# Nanobody variants against a bacterial glyoxalase

An aspartate in an acidic loop was the most distinctive residue of the modelled binding site on the target, a bacterial glyoxalase. The site also included strands bearing aromatic and cysteine side chains, and further loops rich in polar and acidic residues. All structures and effects described here came from computational prediction, and none was confirmed by experiment.

Target sequence: MSDLLFIAASPYQDDVLNLPVKDLDIAIPFYEDFMGFQVLERTEDPHKRAILWQQDVKIGLAENGGNPEEEGSYFKVSSVQAAFDFFSANGLKKCENASLSEQINDDGIFFIVAPDRLCYCFGEE

Starting nanobody sequence: QLQLVESGGGLVQAGGSMRLSCAASRNILPYEMGWHRQAPGKQRELVAKIGNGTIDYADSVKGRFTISRDNTKNTVYLQMNSLKVEDTAVYYCAADLEPLDRTYWGQGTQVTVSS

Structure prediction before any mutation:
């Protein structure tokens, strides 16, 4: 098998397991269809929440009243080029409610903005 | 929620040096980091920025100021040498999350250059 793509997730704020979304059911398909995550579990108390995972890296989406434009995750990956190619091949550039950077920038990172406005940064460091 | 705290400002004589620090509450790698300044009665202006593999300076500070960052400490620095009275201003740290066109600002630190 090829490279390990995901190594770790680090929050911009305090907790990658409780990233805010307005509507969990609307948010989840983007992560499954374009980012390769799978839903590991869902809970509804005290609010709707899902744990998603890929290659043992976990994030959580929660209807917790937070502001998605202030939240997201840095993902450490084994190869930023491989990650960029993976997301490009999944058709992320064609998704009108999301964005993928045009290219890996000179700092060796790129971004995905999800339809829920959570901003994800990918890099090797 | 990203918080930026500037330090290192104060009173300095013309020709002197001063180093400003901007401590971020979180990982700065996703952001283009910068220093801006605002002198009394003037518009806030870009002084220096670092990100996307580049460093940019305002013409008025080139050769005298150096921006740098330490990602392990989530800190950005502005080394200011050969200070002039015209450099007197409140200096603000800024972090730009460019994909969302969103800028986070610190509270500012006063730099006063006396002749």
């Amino acid at each position: 098998m090829s490279d390990l793509l995901f190594i770790a997730a680090s929050p911009y704020q305090d907790d990658v397991l409780n990233l805010p979304v307005k509507d969990l059911d609307i948010a989840i398909p983007f992560y499954e269809d374009f980012m390769g995550f799978q839903v590991l579990e869902r809970t509804e108390d005290p609010h709707k929440r899902a744990i998603l995972w890929q290659q043992d890296v976990k994030i959580g989406l929660a209807e917790n009243g937070g502001n998605p434009e202030e939240e997201g995750s840095y993902f450490k990956v084994s190869s930023v080029q491989a990650a960029f190619d993976f997301f490009s091949a999944n058709g992320l550039k064609k998704c009108e409610n999301a964005s993928l950077s045009e290219q890996i920038n000179d700092d060796g990172i790129f971004f995905i903005v999800a339809p829920d406005r959570l901003c994800y940064c990918f890099g090797e460091e | 929620q990203l918080q930026l705290v500037e330090s290192g400002g104060g009173l300095v004589q013309a020709g002197g040096s001063m180093r400003l620090s901007c401590a971020a509450s979180r990982n700065i790698l996703p952001y283009e980091m910068g220093w801006h300044r605002q002198a009394p009665g003037k518009q806030r202006e870009l002084v220096a920025k670092i990100g996307n593999g580049t460093i940019d300076y305002a013409d008025s500070v080139k050769g005298r100021f150096t921006i740098s960052r330490d990602n392990t400490k989530n800190t950005v620095y502005l080394q200011m040498n050969s200070l002039k009275v015209e450099d007197t201003a409140v200096y603000y740290c800024a972090a730009d999350l460019e994909p969302l066109d969103r800028t986070y600002w610190g509270q500012g630190t006063q730099v006063t250059v006396s002749s």

Residues are numbered sequentially along each chain, not by an antibody scheme. In the starting model, the binder's CDR1 loop lay against target Tyr12, Gln13, Asp14, Tyr74 and Cys121. CDR2 met target Asn105 and the loop aspartate, Asp107, while CDR3 reached target Glu69, Glu70, Phe111 and Cys119. Each variant was made from, and compared with, the best design up to that point, called the baseline.

(1) Asn52→Leu replaced a CDR2 residue that hydrogen-bonded to target Asn105 and, through its backbone, to Asp107. Predicted affinity was much higher, and the variant became the baseline. Leu52 kept the backbone bond and packed against Asp107, while binder Thr54 gained contact with target Asp106 and a backbone bond to Asp107. Losses included the salt bridge from binder Arg69 to Asp107 and some contact with target Gln13. A better seating of CDR2 on the acidic loop probably outweighed them.

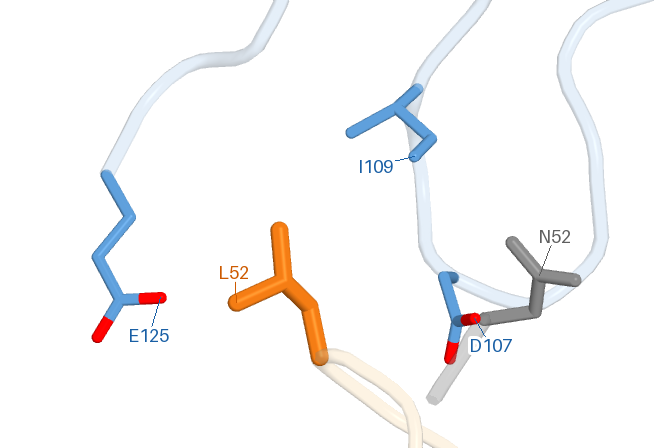
Asn52→Leu near target Asp107, Ile109 and Glu125, with the old binder laid onto the new pose, the old side chain in gray, the new one in orange and target residues in blue. Throughout, dashed lines are the polar contacts of just the one model drawn; the text goes by what most predictions agree on, which may be fewer bonds.

(2) Gly53→Arg added a side chain at a CDR2 position whose backbone bonded to target Asp107. The mutation was predicted to stabilize the complex and was carried forward. Arg53 preserved the bond and also rested against Asp107. No salt bridge appeared, so the benefit may have come from added packing and a general attraction to the acidic surface.

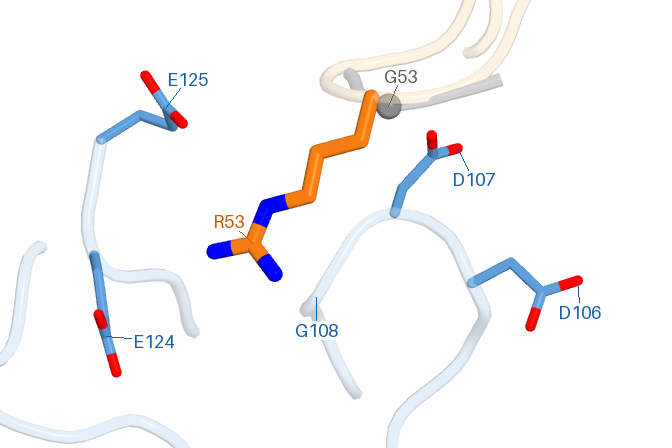
Gly53→Arg with target Asp106, Asp107, Gly108, Glu124 and Glu125.

(3) Gly51→Ser altered a CDR2 residue that only grazed target Asp107. Predicted binding was sharply reduced, and glycine was retained. Ser51 hydrogen-bonded to Asp107 and binder Arg53 gained a bond to that residue's backbone, but binder Thr54 lost a bond to it. The loop may have needed the small size or backbone freedom of glycine more than another polar contact.

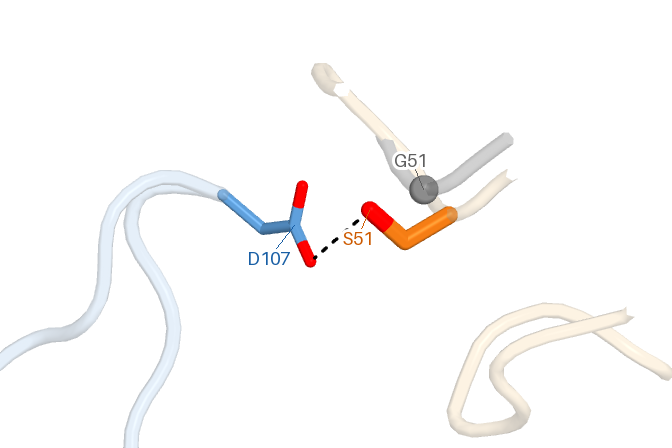
Gly51→Ser beside target Asp107.

(4) Pro30→Val in CDR1 was combined with Arg102→Tyr in CDR3. The proline had packed against target Tyr12 and Cys121, and the arginine had formed a salt bridge with target Glu69 and a bond to its backbone. The pair was expected to hurt and was dropped. Val30 kept the proline's partners and added target Tyr74, but Tyr102 made no lasting contact and binder Arg26 lost its packing on Tyr12. This variant alone could not separate a less rigid CDR1 from the loss at Glu69.

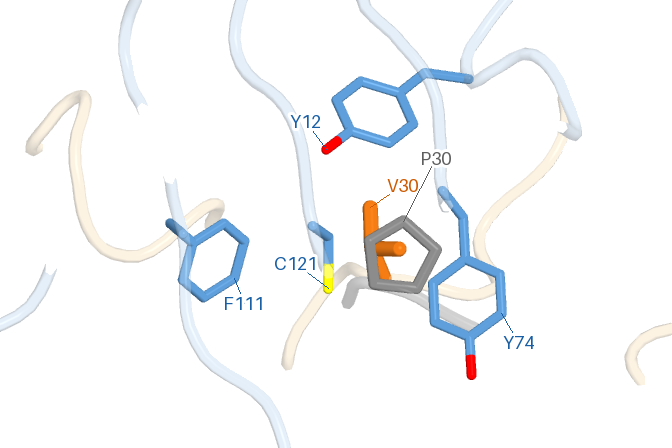
Pro30→Val among target Tyr12, Tyr74, Phe111 and Cys121.

(5) Pro30→Leu and Arg102→Lys changed the same positions, which faced target Tyr12 and Cys121, and Glu69, respectively. Predicted affinity was much lower, so the baseline stood. Leu30 added contact with target Tyr74, while Lys102 scarcely reached Glu69. Binder Arg26 and Asn27 found new polar partners, but packing was lost between Arg26 and target Tyr12 and between binder Leu29 and Tyr74. The bulkier leucine may have displaced its CDR1 neighbours.

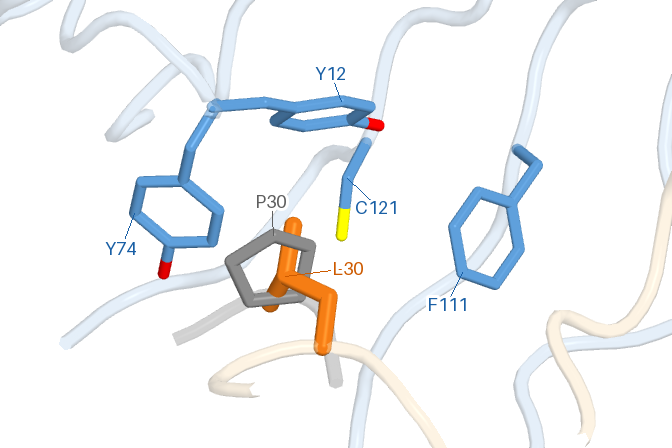
Pro30→Leu among target Tyr12, Tyr74, Phe111 and Cys121.

(6) Arg26→Asn and Glu32→Lys were made together in CDR1. Arg26 had lain against target Tyr12 and Gln13 and bonded to the Tyr12 backbone, and Glu32 had sat near the like charge of target Asp107. Predicted binding was improved, and both mutations entered the baseline. Asn26 bonded to the backbones of Tyr12 and Gln13, Lys32 formed a salt bridge with Asp107, and binder Leu100 gained contact with target Val113. Turning repulsion into attraction was a plausible cause, although neither mutation was tested alone.

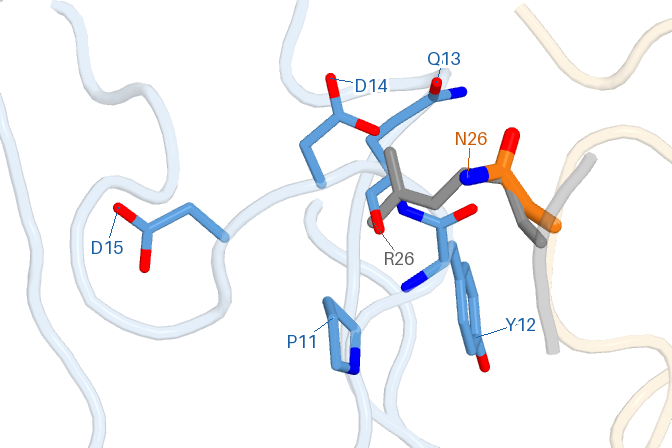
Arg26→Asn along the target segment from Pro11 to Asp15.

(7) Leu29→Ile was paired with Leu52→Gln. In CDR1, Leu29 had touched target Tyr74, while in CDR2, Leu52 now rested on target Glu125 and retained its backbone bond to Asp107. The variant was predicted to destabilize the complex and was set aside. Ile29 still met Tyr74, and Gln52 kept the backbone bond but packed on Asp107 instead of Glu125. Either the altered branching at 29 or the greater polarity at 52 could have been responsible.

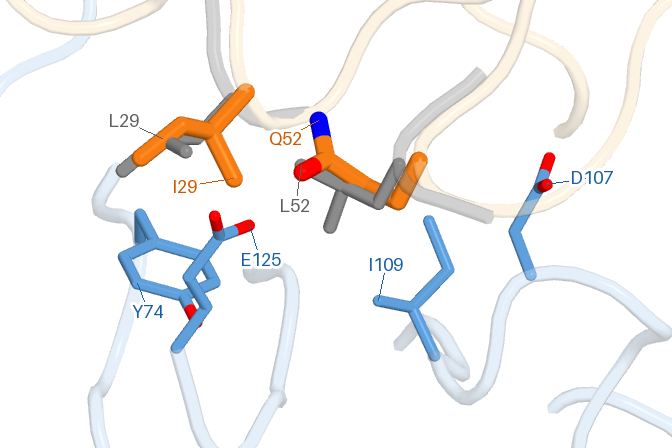
Leu52→Gln and Leu29→Ile with target Tyr74, Asp107, Ile109 and Glu125.

(8) Gly51→Tyr placed an aromatic ring where CDR2 had made only marginal contact with target Asp107. It was predicted to be very harmful and was not kept. Tyr51 packed against target Asp107 and Ile109, but the binder lost its Lys32 salt bridge, along with contacts from Thr54 to target Asp106 and from Pro99 to target Val113. As with serine, a side chain here seemed to gain contacts at its neighbours' expense.

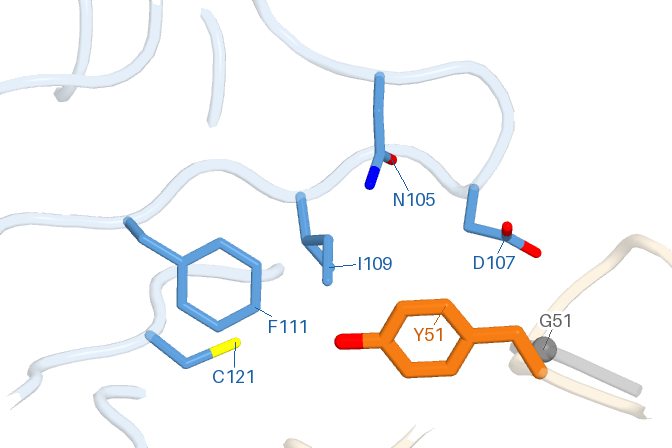
Gly51→Tyr with target Asn105, Asp107, Ile109, Phe111 and Cys121.

(9) Leu52→Arg and Arg102→Leu replaced the CDR2 residue that met target Asp107 and Glu125 and the CDR3 residue paired with target Glu69. Predicted affinity was lower, leaving the baseline in place. Arg52 kept the backbone bond, packed on target Asp107, Ile109 and Glu125, and formed a salt bridge with Glu125. Leu102 touched Glu69 without any polar bond. Confining a charged group at 52 may have cost more than its salt bridge returned, though the two mutations were not separated here.

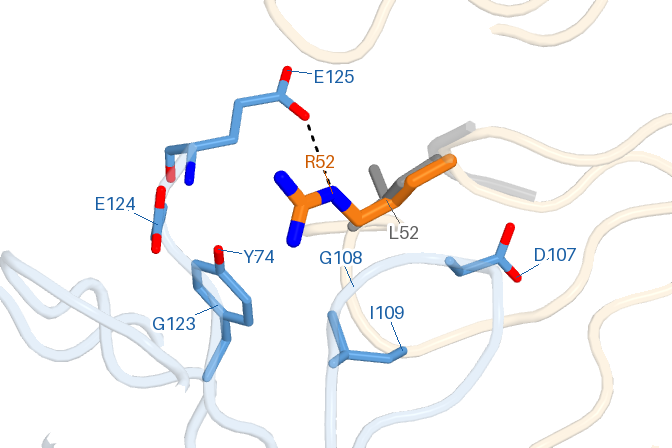
Leu52→Arg with surrounding target residues, including Tyr74, Asp107, Ile109 and Glu125.

(10) Arg102→Leu alone removed the CDR3 salt bridge and hydrogen bond to target Glu69. Predicted binding was essentially unchanged, and the baseline kept arginine. Leu102 only brushed Glu69, and minor contacts shifted around target Tyr12 and Val113. The salt bridge therefore appeared dispensable, which pointed to Leu52→Arg as the main liability in variant 9.

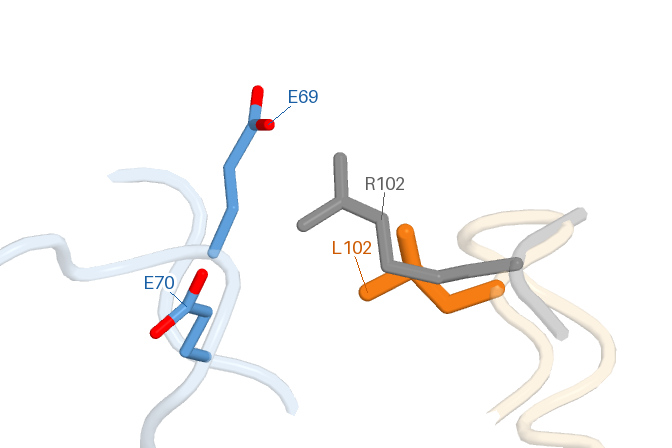
Arg102→Leu near target Glu69 and Glu70.

(11) Arg102→Ser put a small polar residue in place of the same partner of target Glu69. The mutation was predicted to be harmless, but it offered no gain and was not adopted. Ser102 had no persistent target contact. The original ion pair may have been worth little because water competed for both charges. This tolerance also suggested that the Pro30 mutations accounted for the losses in variants 4 and 5.

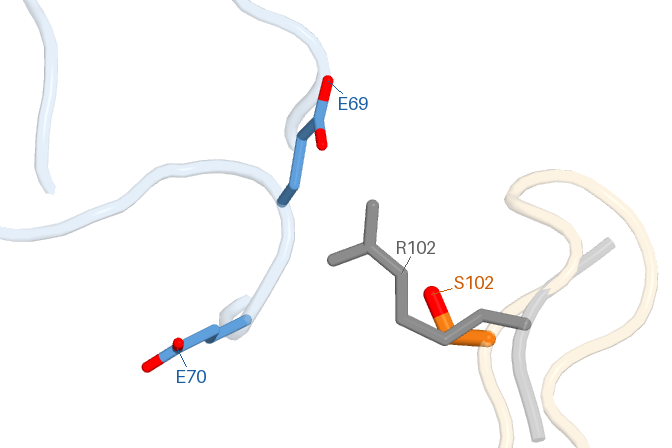
Arg102→Ser near target Glu69 and Glu70.

(12) Thr54→Tyr enlarged a CDR2 residue that packed on target Asp106 and Asp107 and bonded to Asp107 through both backbone and side chain. It was expected neither to help nor to hurt, and threonine stayed. Tyr54 kept the Asp106 contact and the backbone bond. Binder Lys32 gained a salt bridge to Asp106 and binder Glu98 a hydrogen bond to target Asn105, perhaps offsetting the lost side-chain bond.

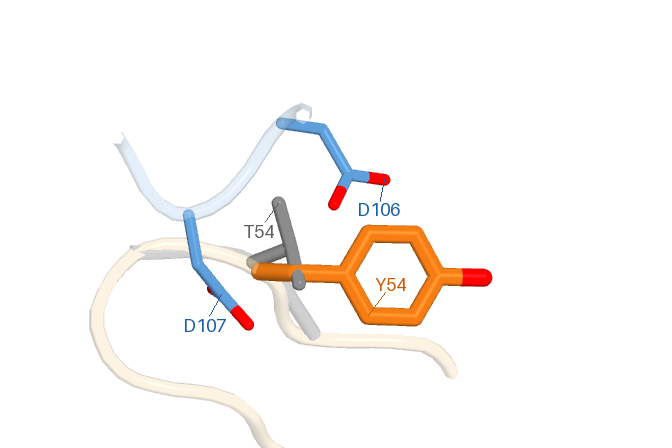
Thr54→Tyr beside target Asp106 and Asp107.

(13) Gly51→Asn, at the edge of target Asp107, was combined with Leu100→Met, where CDR3 touched target Val113. Together they were predicted to destabilize the complex strongly, and neither was retained. Asn51 hydrogen-bonded to Asp107, and Met100 spread across target Glu69, Val113, Arg117 and Cys119. However, the binder's Lys32 salt bridge disappeared, as did packing from Leu97 to target Phe111 and from Pro99 to Val113. The earlier results at 51 made asparagine the likelier cause, without clearing methionine.

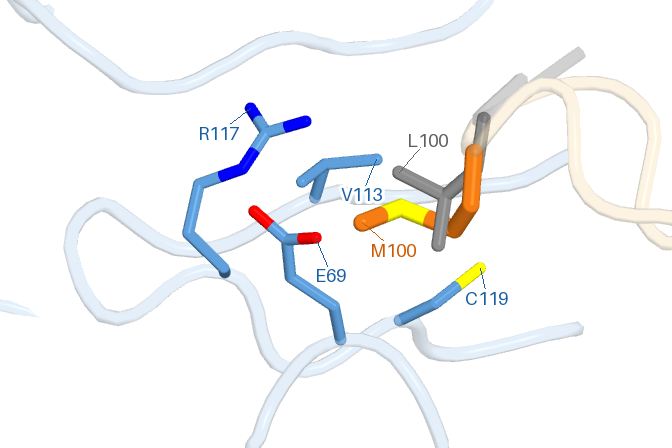
Leu100→Met with target Glu69, Val113, Arg117 and Cys119.

(14) Leu29→Ser shortened the CDR1 side chain that lay against target Tyr74. Predicted binding was reduced, so leucine remained. Ser29 still touched Tyr74, and the pattern of contacts did not explain the loss. A small polar group presumably covered the aromatic ring less well than leucine.

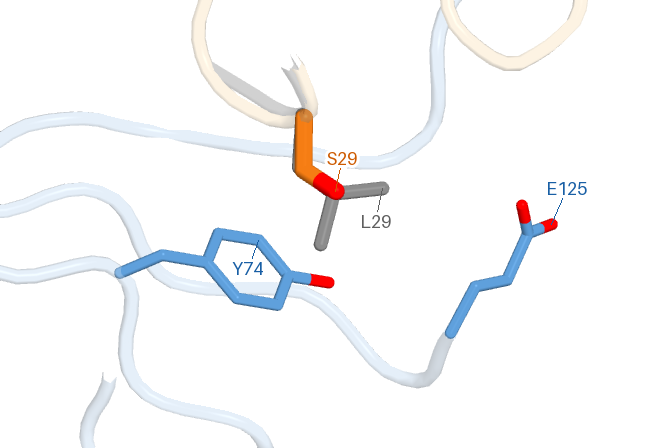
Leu29→Ser near target Tyr74 and Glu125.

(15) Leu52→Lys and Thr54→Leu changed two CDR2 residues that bonded to target Asp107 and also touched target Glu125 and Asp106, respectively. The combination was expected to hurt considerably and was rejected. Lys52 kept its backbone bond and the Glu125 contact, but Leu54 retained only Asp106, and binder Lys32 lost its salt bridge. A loosened hold on Asp107 was the probable reason, though it could not be assigned to either mutation.

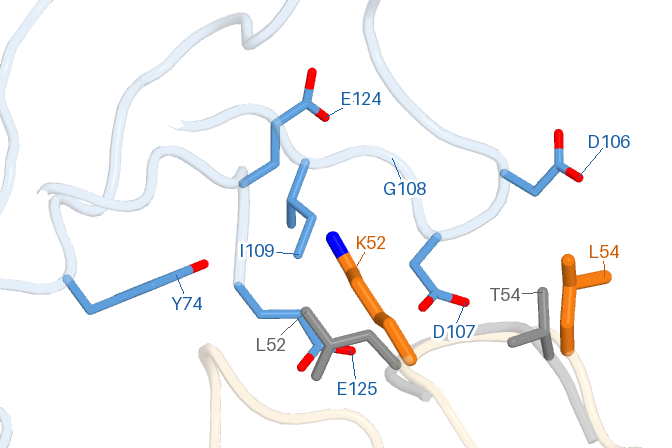
Leu52→Lys and Thr54→Leu with nearby target residues, including Asp106, Asp107, Ile109 and Glu125.

(16) Pro30→Asp introduced a carboxylate where CDR1 packed against target Tyr12 and Cys121. This was predicted to be harmful, and proline was kept. Asp30 maintained those contacts, hydrogen-bonded to Tyr12 and reached target Phe111. Burying a charge in this nonpolar patch was probably costly. Since the valine and leucine variants also fared poorly, the compact, rigid proline ring may have mattered as well.

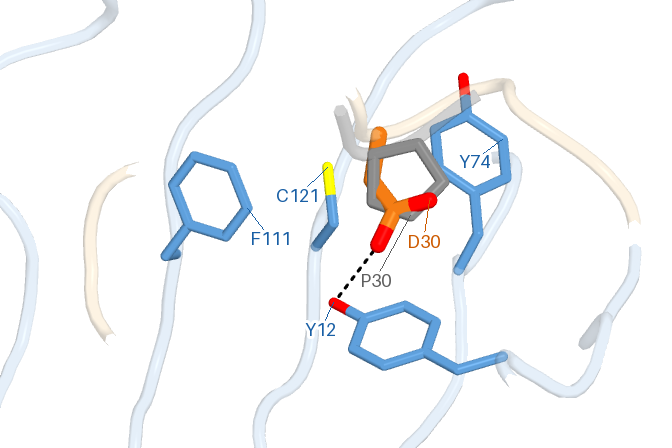
Pro30→Asp among target Tyr12, Tyr74, Phe111 and Cys121.

(17) Asn26→Ala removed the CDR1 amide that packed on target Tyr12 and Gln13 and bonded to their backbones. Predicted affinity was about the same, and the baseline was unaltered. Ala26 retained only packing against Gln13. The amide's bonds thus seemed to add little, which favored Glu32→Lys as the source of the gain in variant 6, although removing Arg26 might also have helped.

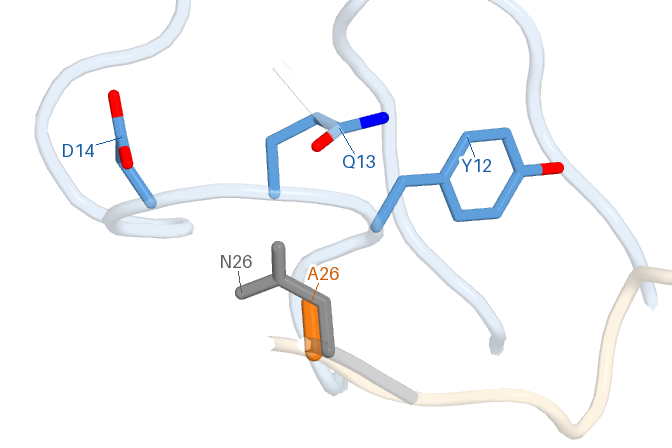
Asn26→Ala beside target Tyr12, Gln13 and Asp14.

(18) Lys32→Tyr replaced the CDR1 residue that formed a salt bridge with target Asp107. The mutation was predicted to destabilize the complex and was not carried forward. Tyr32 packed against Asp107 and hydrogen-bonded to it, while binder Leu97 lost contact with target Phe111. A neutral donor was apparently an incomplete substitute for a positive charge here.

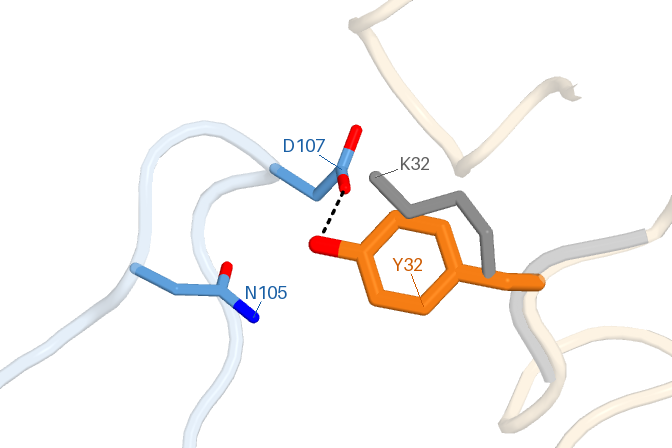
Lys32→Tyr near target Asn105 and Asp107.

(19) Leu100→Ile changed the branching of a CDR3 residue that rested on target Val113. Predicted binding was effectively unchanged, and leucine stayed. Ile100 touched target Cys119 instead, and binder Glu98 gained contact with target Phe111. One nonpolar contact seemed to have been traded for another of similar value.

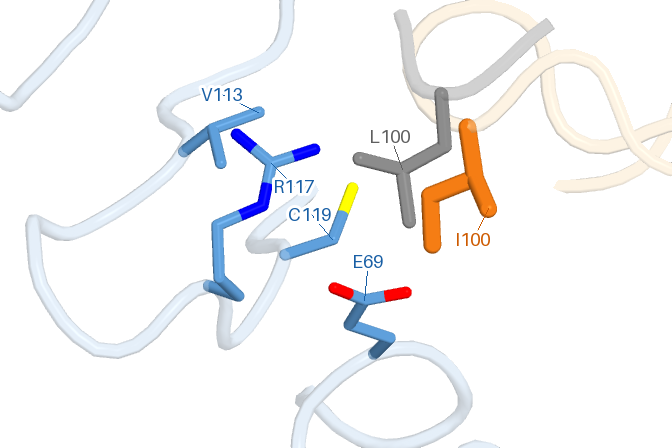
Leu100→Ile with target Glu69, Val113, Arg117 and Cys119.

The best design overall was variant 6, which carried Arg26→Asn, Glu32→Lys, Asn52→Leu and Gly53→Arg. Its predicted affinity was much higher than that of the starting nanobody, and its interface was modelled with confidence.

Final nanobody sequence: QLQLVESGGGLVQAGGSMRLSCAASNNILPYKMGWHRQAPGKQRELVAKIGLRTIDYADSVKGRFTISRDNTKNTVYLQMNSLKVEDTAVYYCAADLEPLDRTYWGQGTQVTVSS

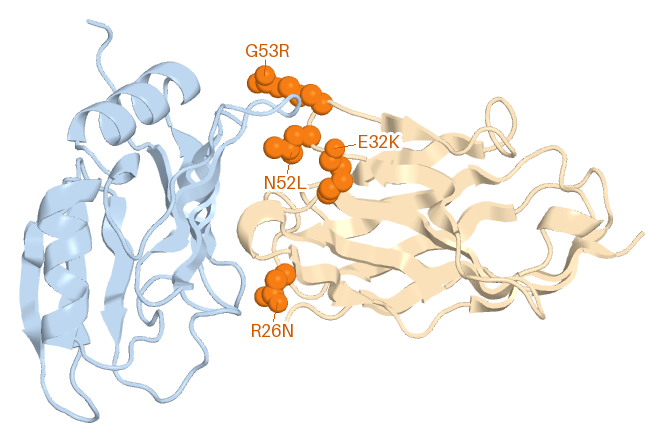
The whole final complex, with the target in pale blue, the binder in pale orange and the side chains that differ from the start as orange spheres.

Taken together, the predictions favored a binder that surrounded target Asp107 with backbone hydrogen bonds from positions 52 to 54 and with positive side chains at 32 and 53. Leucine was the preferred residue at 52, where the starting asparagine and variants carrying glutamine, arginine or lysine all fared worse. Glycine was favored at 51, since every variant with a side chain there had much lower predicted affinity. On the nonpolar part of the site, the predictions favored binder Leu29 against target Tyr74 and binder Pro30 against target Tyr12 and Cys121. Binder Leu97 and Pro99 covered target Phe111, Val113 and Cys119 but were never varied.

The binder tolerated alanine at 26, tyrosine at 54, isoleucine at 100, and leucine or serine at 102. The predictions argued against a side chain at 51, an acidic residue at 30 or 32, a small polar residue at 29, and new contacts gained by disturbing the existing hold on target Asp107.